The target, a polyketide cyclase/dehydrase and lipid transport protein from Bacillota, had the sequence: MASANRKEVFHSDMETVWEAVTSLEDYAWRSDLDRIEILEPENSGSAGAKSPIHTGMKFREYTKDGFATTFTITAYEPMERYEFDMENENMQGHWIGTFEKITAGARADFTENVKAKKFWMKPFVGIYLRNQQKQYMEDLRKKLEG

The starting binder was an antibody Fv: VH: QVQLQQSGPELVRPGASVKMSCKASGYTRAFKFDHWVKQRPGQALEWIGMIFTKIETPTLNQKFRGKATLNVDKSSNTAYMQLSSLTSEDSAVYYCARQEDTIFYWGQGTTLTVSS VL: DIQMTQSPASLSASVGETVTITCRASENIGGGLTWYQQKQGKSPQLLVYNAKNLFEGVPSRFSGSGSGTQFSLKINSLQPEDFGGYFCQHLDLYSVTFGGGTKLEVK

Backbone model:
Amino acid sequence: MASANRKEVFHSDMETVWEAVTSLEDYAWRSDLDRIEILEPENSGSAGAKSPIHTGMKFREYTKDGFATTFTITAYEPMERYEFDMENENMQGHWIGTFEKITAGARADFTENVKAKKFWMKPFVGIYLRNQQKQYMEDLRKKLEG
Amino acid sequence: QVQLQQSGPELVRPGASVKMSCKASGYTRAFKFDHWVKQRPGQALEWIGMIFTKIETPTLNQKFRGKATLNVDKSSNTAYMQLSSLTSEDSAVYYCARQEDTIFYWGQGTTLTVSS
Amino acid sequence: DIQMTQSPASLSASVGETVTITCRASENIGGGLTWYQQKQGKSPQLLVYNAKNLFEGVPSRFSGSGSGTQFSLKINSLQPEDFGGYFCQHLDLYSVTFGGGTKLEVK
Repeated sequence: MASANRKEVFHSDMETVWEAVTSLEDYAWRSDLDRIEILEPENSGSAGAKSPIHTGMKFREYTKDGFATTFTITAYEPMERYEFDMENENMQGHWIGTFEKITAGARADFTENVKAKKFWMKPFVGIYLRNQQKQYMEDLRKKLEG
Repeated sequence: QVQLQQSGPELVRPGASVKMSCKASGYTRAFKFDHWVKQRPGQALEWIGMIFTKIETPTLNQKFRGKATLNVDKSSNTAYMQLSSLTSEDSAVYYCARQEDTIFYWGQGTTLTVSS
Repeated sequence: DIQMTQSPASLSASVGETVTITCRASENIGGGLTWYQQKQGKSPQLLVYNAKNLFEGVPSRFSGSGSGTQFSLKINSLQPEDFGGYFCQHLDLYSVTFGGGTKLEVK
């Protein structure tokens, strides 16, 4: 099990930070990401309509290098808390984001726990997690603060 | 199915450096490790090291630290190995192998001859 | 570091005979052993993975057995194309180790 935590202050209002992190539609700022596919249950109804983000909702991220990871939202408390499970053929994990409004803008506290599903991945999971988080946080800061 | 094409044979002088390539073709989306292996004539295989292609992180056999440098170019799906300060003991066939899960897919080998 | 000791280094046999090659690991590796055939001047060809699983397309006269520290590759009723080199491999968390090899020659 590899674990990473980052606490960052963003000089943007809380709503802007929350929307950047949680949006499943505005993700072009993610430099490693090709697309997101929302995995709709049969009762969601019509093509083109999107469910509001909610606990139990599933989505899949496709990276530009062709990997696909499935996410399940496990907590969604607007501008306070966002959590999801993630899984692909090599790894599984859990991500927690908490948010606090402060005078300077917003403080975000992101925690991610990942474990290898395959033993040969064990020595690389920690390195992979740190590199992925670094890229994500650089992209997010650029999106929010230029 | 993954297929690996290695660069052609090399004839070099002692003290020089050489860079070999290993280009993978065929579709795969699994996390991959590219391994390099040395085999002198009539001798057993010797593991040089590996590189985790997604994050380009090498791990070397301690015996080859300072001798071998591993890199990968993800855009061309090509792994590279550079050998430095060559001596006659470096004359061998060098294989690349791509690990997907527990299965290794081997290239055809690159023959390196170091002669004065 | 885990060491792989392969025996015999050389083996002479006739077509139709049954032969066994062994690898011993210096510590318990569970079932984490792979067998390869290598013809002279050619790259290794996979025979058996995870100690006992025959790779697709490999003739059923090949079989692997063992776990822990003792492993065997058995070739029943040798065919002319079976002569050549054989070696074992173990994939560890941080390294790969090869057995010393066995040269199987026609008697």

The site comprised a largely hydrophobic stretch of helix and loop (K118, F119, W120, M121, P123, F124, I127, Y128, N131 and Q132), together with D65 to F67 and E89 to M91. Binder residues are marked HC (heavy chain) or LC (light chain), and unmarked residues are the target's. Numbering is sequential along each chain. All structures and binding effects described here were computed, and none was measured. Each design was made from, and compared with, the best so far, termed the template.

## Design 1: LC G32→R

LC G32→R placed a long side chain in CDR-L1 of the starting antibody, for which no reliable binding pose, and hence no contacts, could be assigned. Predicted affinity improved, and the mutation was retained. LC R32 lay against F119, suggesting that arginine offered the aromatic ring a packing or cation–π partner that glycine could not.

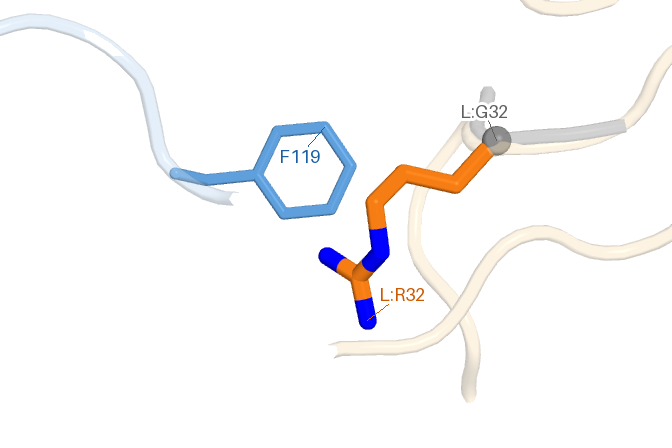
LC G32→R beside F119, with the old residue in gray, the new one in orange and the target in blue. These views use one predicted model apiece and draw its polar contacts as dashes; the text goes by what most predictions agree on, which may be fewer bonds.

## Design 2: HC I55→V, HC T57→H, LC G31→N

Of the residues replaced, HC I55 in CDR-H2 touched I127, while HC T57 and LC G31 had no lasting contacts. The variant gained predicted affinity and became the template. HC V55 met Y128 and N131, HC H57 met F124 and I127, and HC R29 acquired a hydrogen bond to the G66 backbone. LC N31 remained unengaged. Wider coverage by CDR-H2 probably helped, although no mutation was isolated.

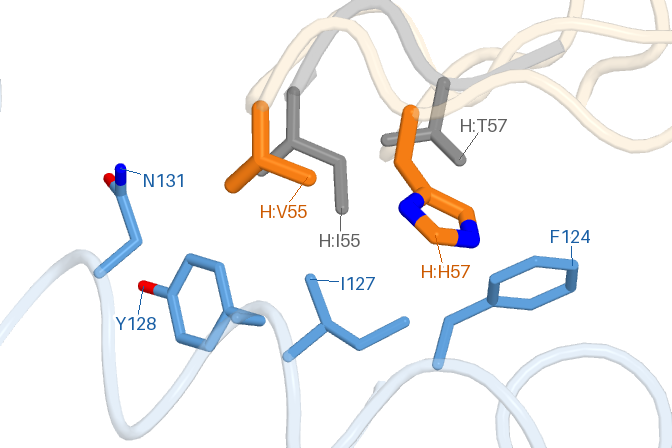
HC I55→V and HC T57→H with F124, I127, Y128 and N131.

## Design 3: HC F31→L

HC F31→L removed a CDR-H1 ring that contacted F67, N90, M91, W120, M121 and Y128. The modelled hold was about as firm as that of the template, which was kept. Leucine lost F67 and M91, but HC A30 reached F67. HC R29 exchanged G66 for a salt bridge with E89, and HC D101 stopped packing against K118. These gains and losses may have cancelled.

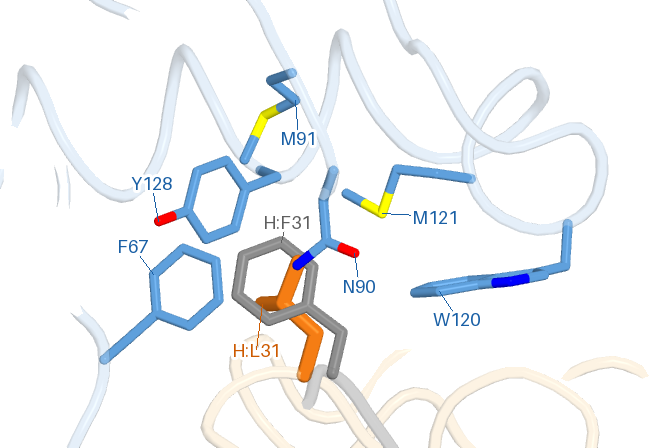
HC F31→L among F67, N90, M91, W120, M121 and Y128.

## Design 4: LC L93→G

LC L93→G removed a CDR-L3 side chain that rested on F119, K122 and P123. Computed affinity improved, and the mutation was carried forward. Glycine only grazed the target, but HC T102 now met F119 and HC A30 met F67. HC R29 again traded G66 for E89, and HC D101 lost its packing against K118. Removing leucine may have let the antibody settle differently, since the local contacts did not explain the gain.

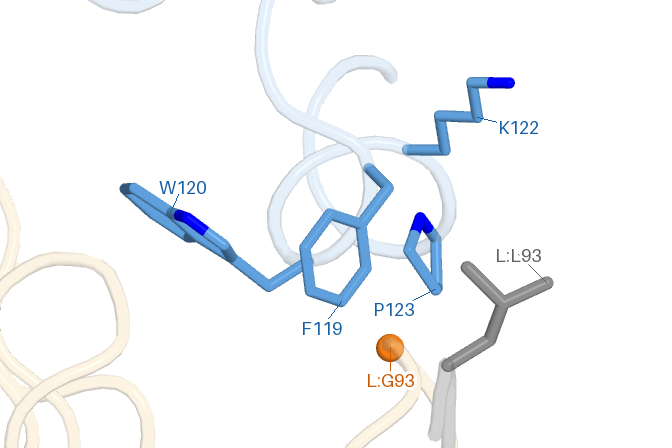
LC L93→G near F119, W120, K122 and P123.

## Design 5: HC F31→H, HC F33→E, HC K54→R

In the template, HC F31 contacted F67, N90, M91, M121 and Y128, and HC F33 contacted W120 and F124. HC K54 formed a salt bridge with D65 and lay against Y128. The variant lost a great deal of predicted affinity and was discarded. No credible pose remained. Placing polar groups on a hydrophobic surface was a plausible cause, though the lysine replacement could also have contributed.

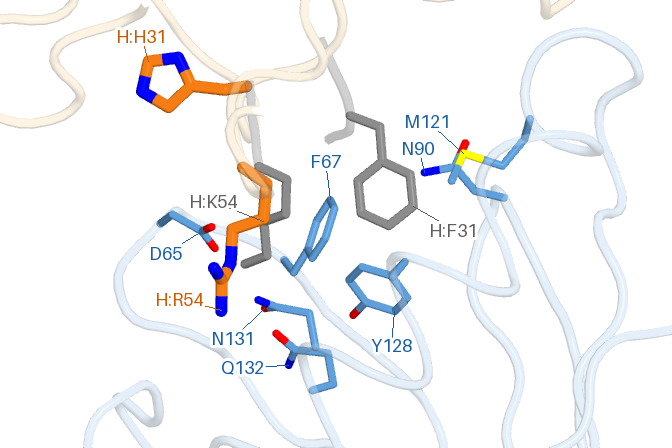
HC K54→R and HC F31→H, overlaid on the template's pose, near D65, F67, N90, M121 and Y128.

## Design 6: HC A30→K, HC F33→Y, HC T59→R, LC L91→K

Before mutation, HC A30 touched F67, HC F33 touched W120 and F124, HC T59 brushed F124, and LC L91 rested on F119. The predicted hold was far looser, and the template stood. The variant could not be placed reliably. Added positive charges beside aromatic residues may have been costly to bury, but their effect was inseparable from that of the tyrosine hydroxyl.

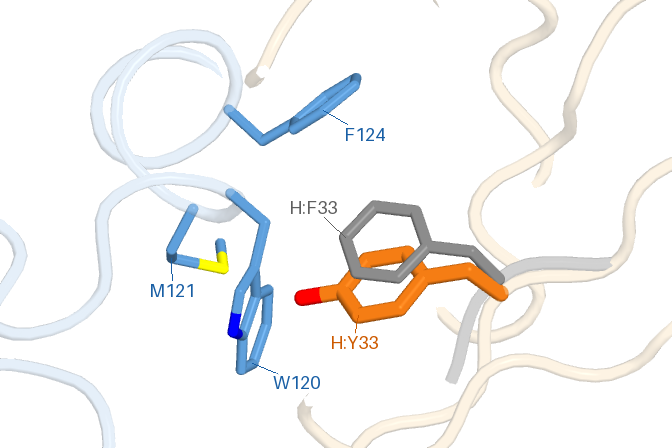
HC F33→Y, overlaid on the template's pose, with W120, M121 and F124.

## Design 7: HC A30→L, HC M50→V, HC D101→S, HC T102→N

HC A30 contacted F67 and HC M50 contacted F124. In CDR-H3, HC T102 touched F119, while HC D101 paired with K118 and both hydrogen-bonded to and packed against W120. Predicted affinity was severely compromised, and the mutations were dropped. No dependable pose emerged. Losing the aspartate's salt bridge was one likely cost, alongside altered packing at the other positions.

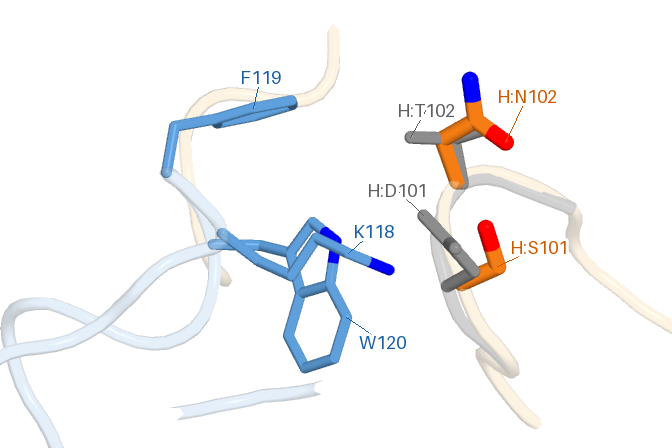
HC D101→S and HC T102→N, overlaid on the template's pose, with K118, F119 and W120.

## Design 8: HC A30→P

HC A30→P replaced the CDR-H1 alanine that touched F67. The variant roughly kept its predicted affinity, and the template was unchanged. Proline also touched F67, so the loop apparently tolerated its constrained backbone without finding a new partner.

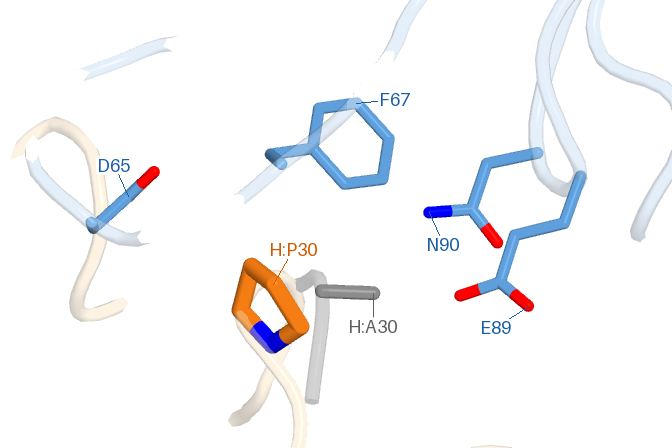
HC A30→P near D65, F67, E89 and N90.

## Design 9: HC A30→P, HC F31→L

This design changed both HC A30, against F67, and HC F31, against F67, N90, M91, M121 and Y128. The modelled hold was firmer, and the pair entered the template. HC P30 reached D65 as well as F67, and HC L31 contacted N90, W120, M121 and Y128, while HC V55 lost Y128. Neither mutation had helped alone, although leucine had been tried on an earlier template. Proline may have shaped the loop in a way that suited the smaller neighbor.

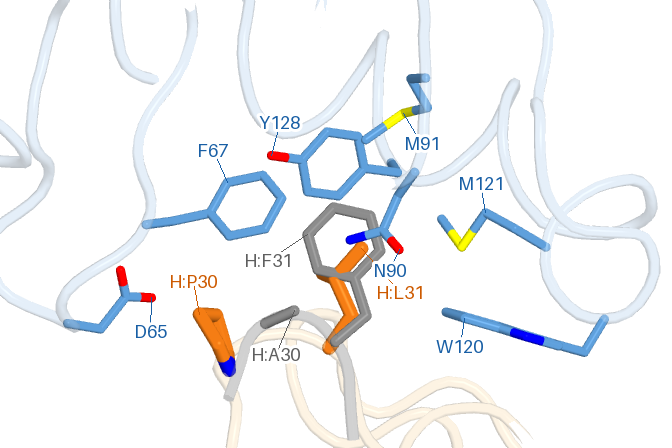
HC A30→P and HC F31→L with D65, F67, N90, M91, W120, M121 and Y128.

## Design 10: HC P30→G, HC H57→L, HC Q99→I, LC L91→I

HC P30 lay against D65 and F67, HC H57 against F124 and I127, and LC L91 against F119, while HC Q99 skimmed W120. Computed affinity fell sharply, and the template was retained. HC I99 engaged W120, but HC G30 and LC I91 made only marginal contact, and HC L57 kept only I127. HC L31 exchanged N90 and W120 for M91, and HC F52 lost M121. This widespread loosening probably outweighed the gains.

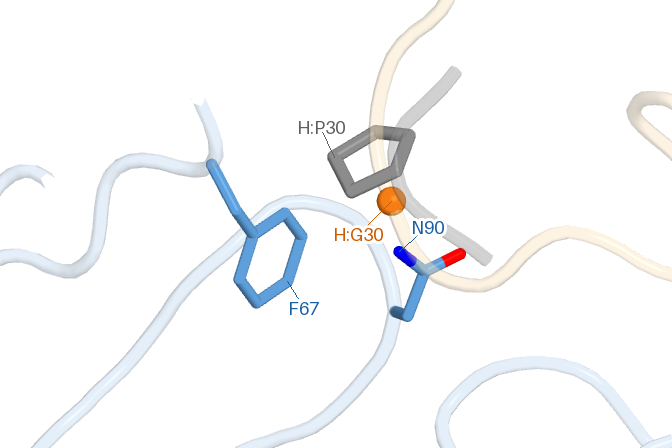
HC P30→G near F67 and N90, with the template overlaid on the new pose.

## Design 11: HC T28→S, HC R29→K, HC T53→V, LC Y94→D

HC R29 formed a salt bridge with E89 and LC Y94 touched P123, whereas neither threonine had a persistent contact. The variant gained predicted affinity and became the template. LC D94 contacted both P123 and F124, HC K29 scarcely reached E89, and HC S28 and HC V53 remained unengaged. The salt bridge thus appeared dispensable here. A closer fit of CDR-L3 may have helped, but no single mutation could be credited.

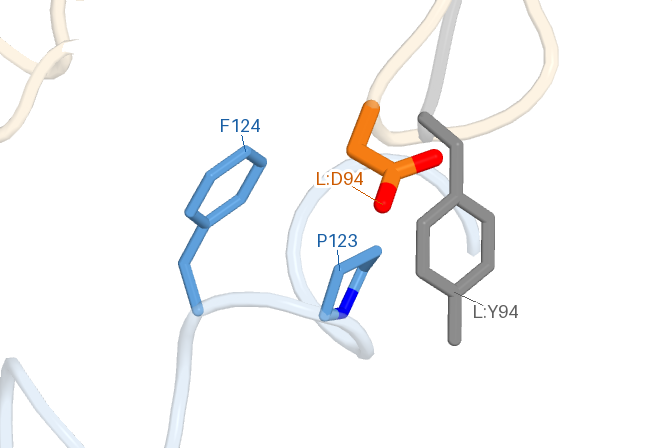
LC Y94→D beside P123 and F124.

## Design 12: HC L31→Q

HC L31→Q introduced an amide where leucine contacted F67, N90, W120, M121 and Y128. The predicted hold was looser, so leucine stayed. Glutamine hydrogen-bonded to N90 but lost W120 and Y128, and HC D101 came close to the like-charged E89. The hydrogen bond apparently did not repay the lost hydrophobic packing, which both leucine and phenylalanine could provide.

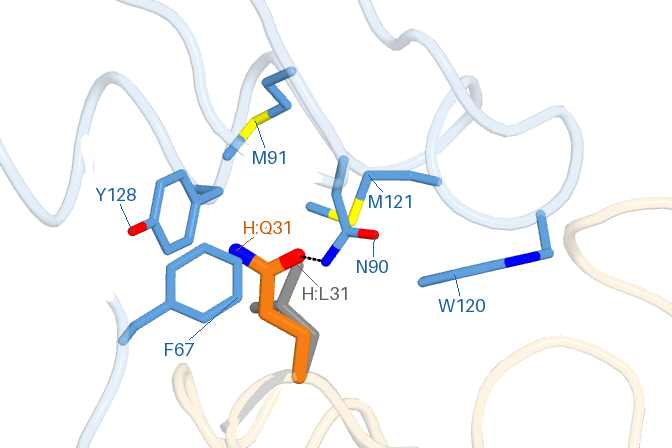
HC L31→Q among F67, N90, M91, W120, M121 and Y128.

## Design 13: HC M50→V, LC L91→Y

HC M50 rested on F124, and LC L91 on F119. Predicted affinity was greatly compromised, and neither mutation was kept. Both new residues contacted F119, leaving F124 without its methionine partner. HC P30 also lost G66, and HC L31 lost F67 and W120. Shortening one side chain while enlarging the other may have shifted the antibody enough to disturb CDR-H1.

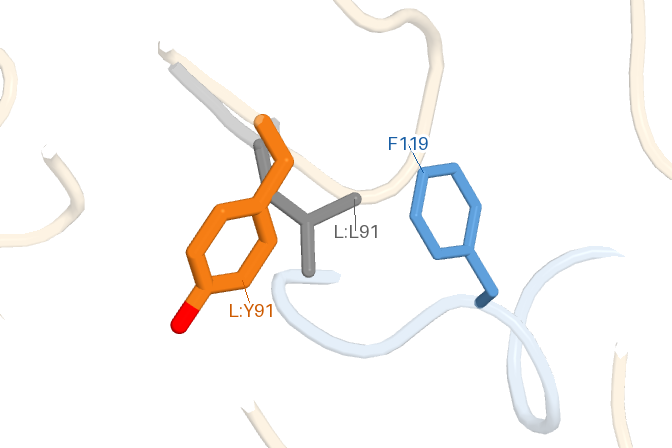
LC L91→Y beside F119, with the template overlaid on the new pose.

## Design 14: LC G93→E

LC G93→E added a side chain where glycine lightly brushed F119, W120, P123 and F124. The variant kept about the same computed affinity and was not adopted. Glutamate contacted F119, K122 and P123, as leucine once had. Bulk alone therefore seemed not to explain leucine's disadvantage, and a polar group may have been better tolerated beside K122.

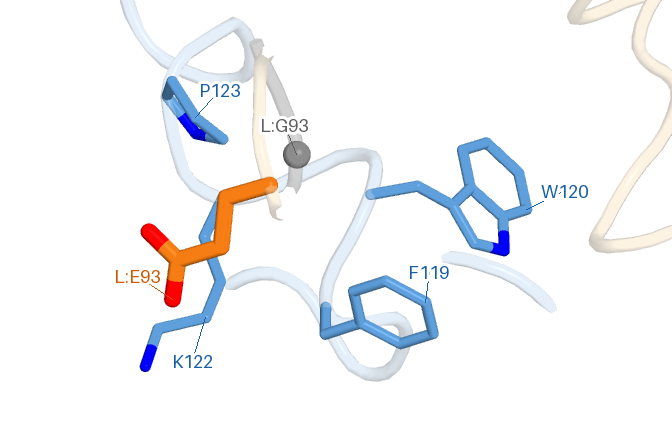
LC G93→E near F119, W120, K122 and P123.

## The final design and the target's preferences

Design 11 was the best overall, with a confidently modelled interface and far better predicted binding than the starting antibody. Its sequence was: VH: QVQLQQSGPELVRPGASVKMSCKASGYSKPLKFDHWVKQRPGQALEWIGMIFVKVEHPTLNQKFRGKATLNVDKSSNTAYMQLSSLTSEDSAVYYCARQEDTIFYWGQGTTLTVSS VL: DIQMTQSPASLSASVGETVTITCRASENIGNRLTWYQQKQGKSPQLLVYNAKNLFEGVPSRFSGSGSGTQFSLKINSLQPEDFGGYFCQHLDGDSVTFGGGTKLEVK

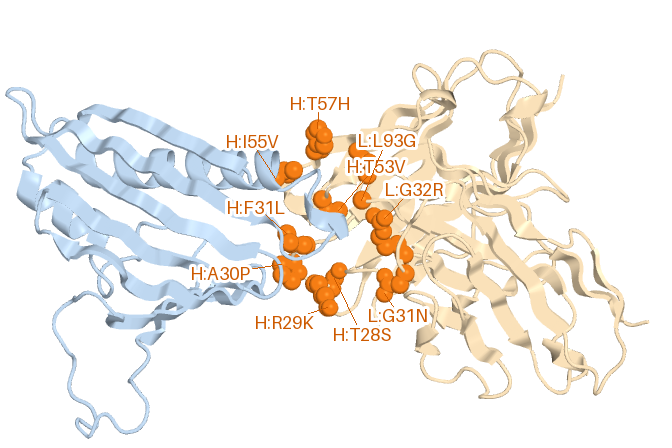
The final complex, with the target in pale blue, the binder in pale orange and side chains differing from the start as orange spheres.

The predictions favored broad packing over the target's aromatic surface. In CDR-H1, this meant rigid HC P30 against D65 to F67, combined with hydrophobic HC L31 reaching W120, M121 and Y128, and aromatic HC F33 on W120 and F124. In CDR-H2, nonpolar HC M50, HC F52 and HC V55, with the ring of HC H57, covered the surface from M121 to N131. LC R32, LC L91 and HC T102 gathered around F119, and LC D94 met P123 and F124. Complementary charges paired HC K54 with D65 and HC D101 with K118, although neither was tested alone.

The predictions disfavored glutamine at HC 31 and preferred glycine or glutamate to leucine at LC 93. Every design that altered HC F33, HC M50, HC K54, HC D101 or LC L91 fared far worse, always alongside other mutations, so the computed evidence supported preserving these residues without establishing the importance of each.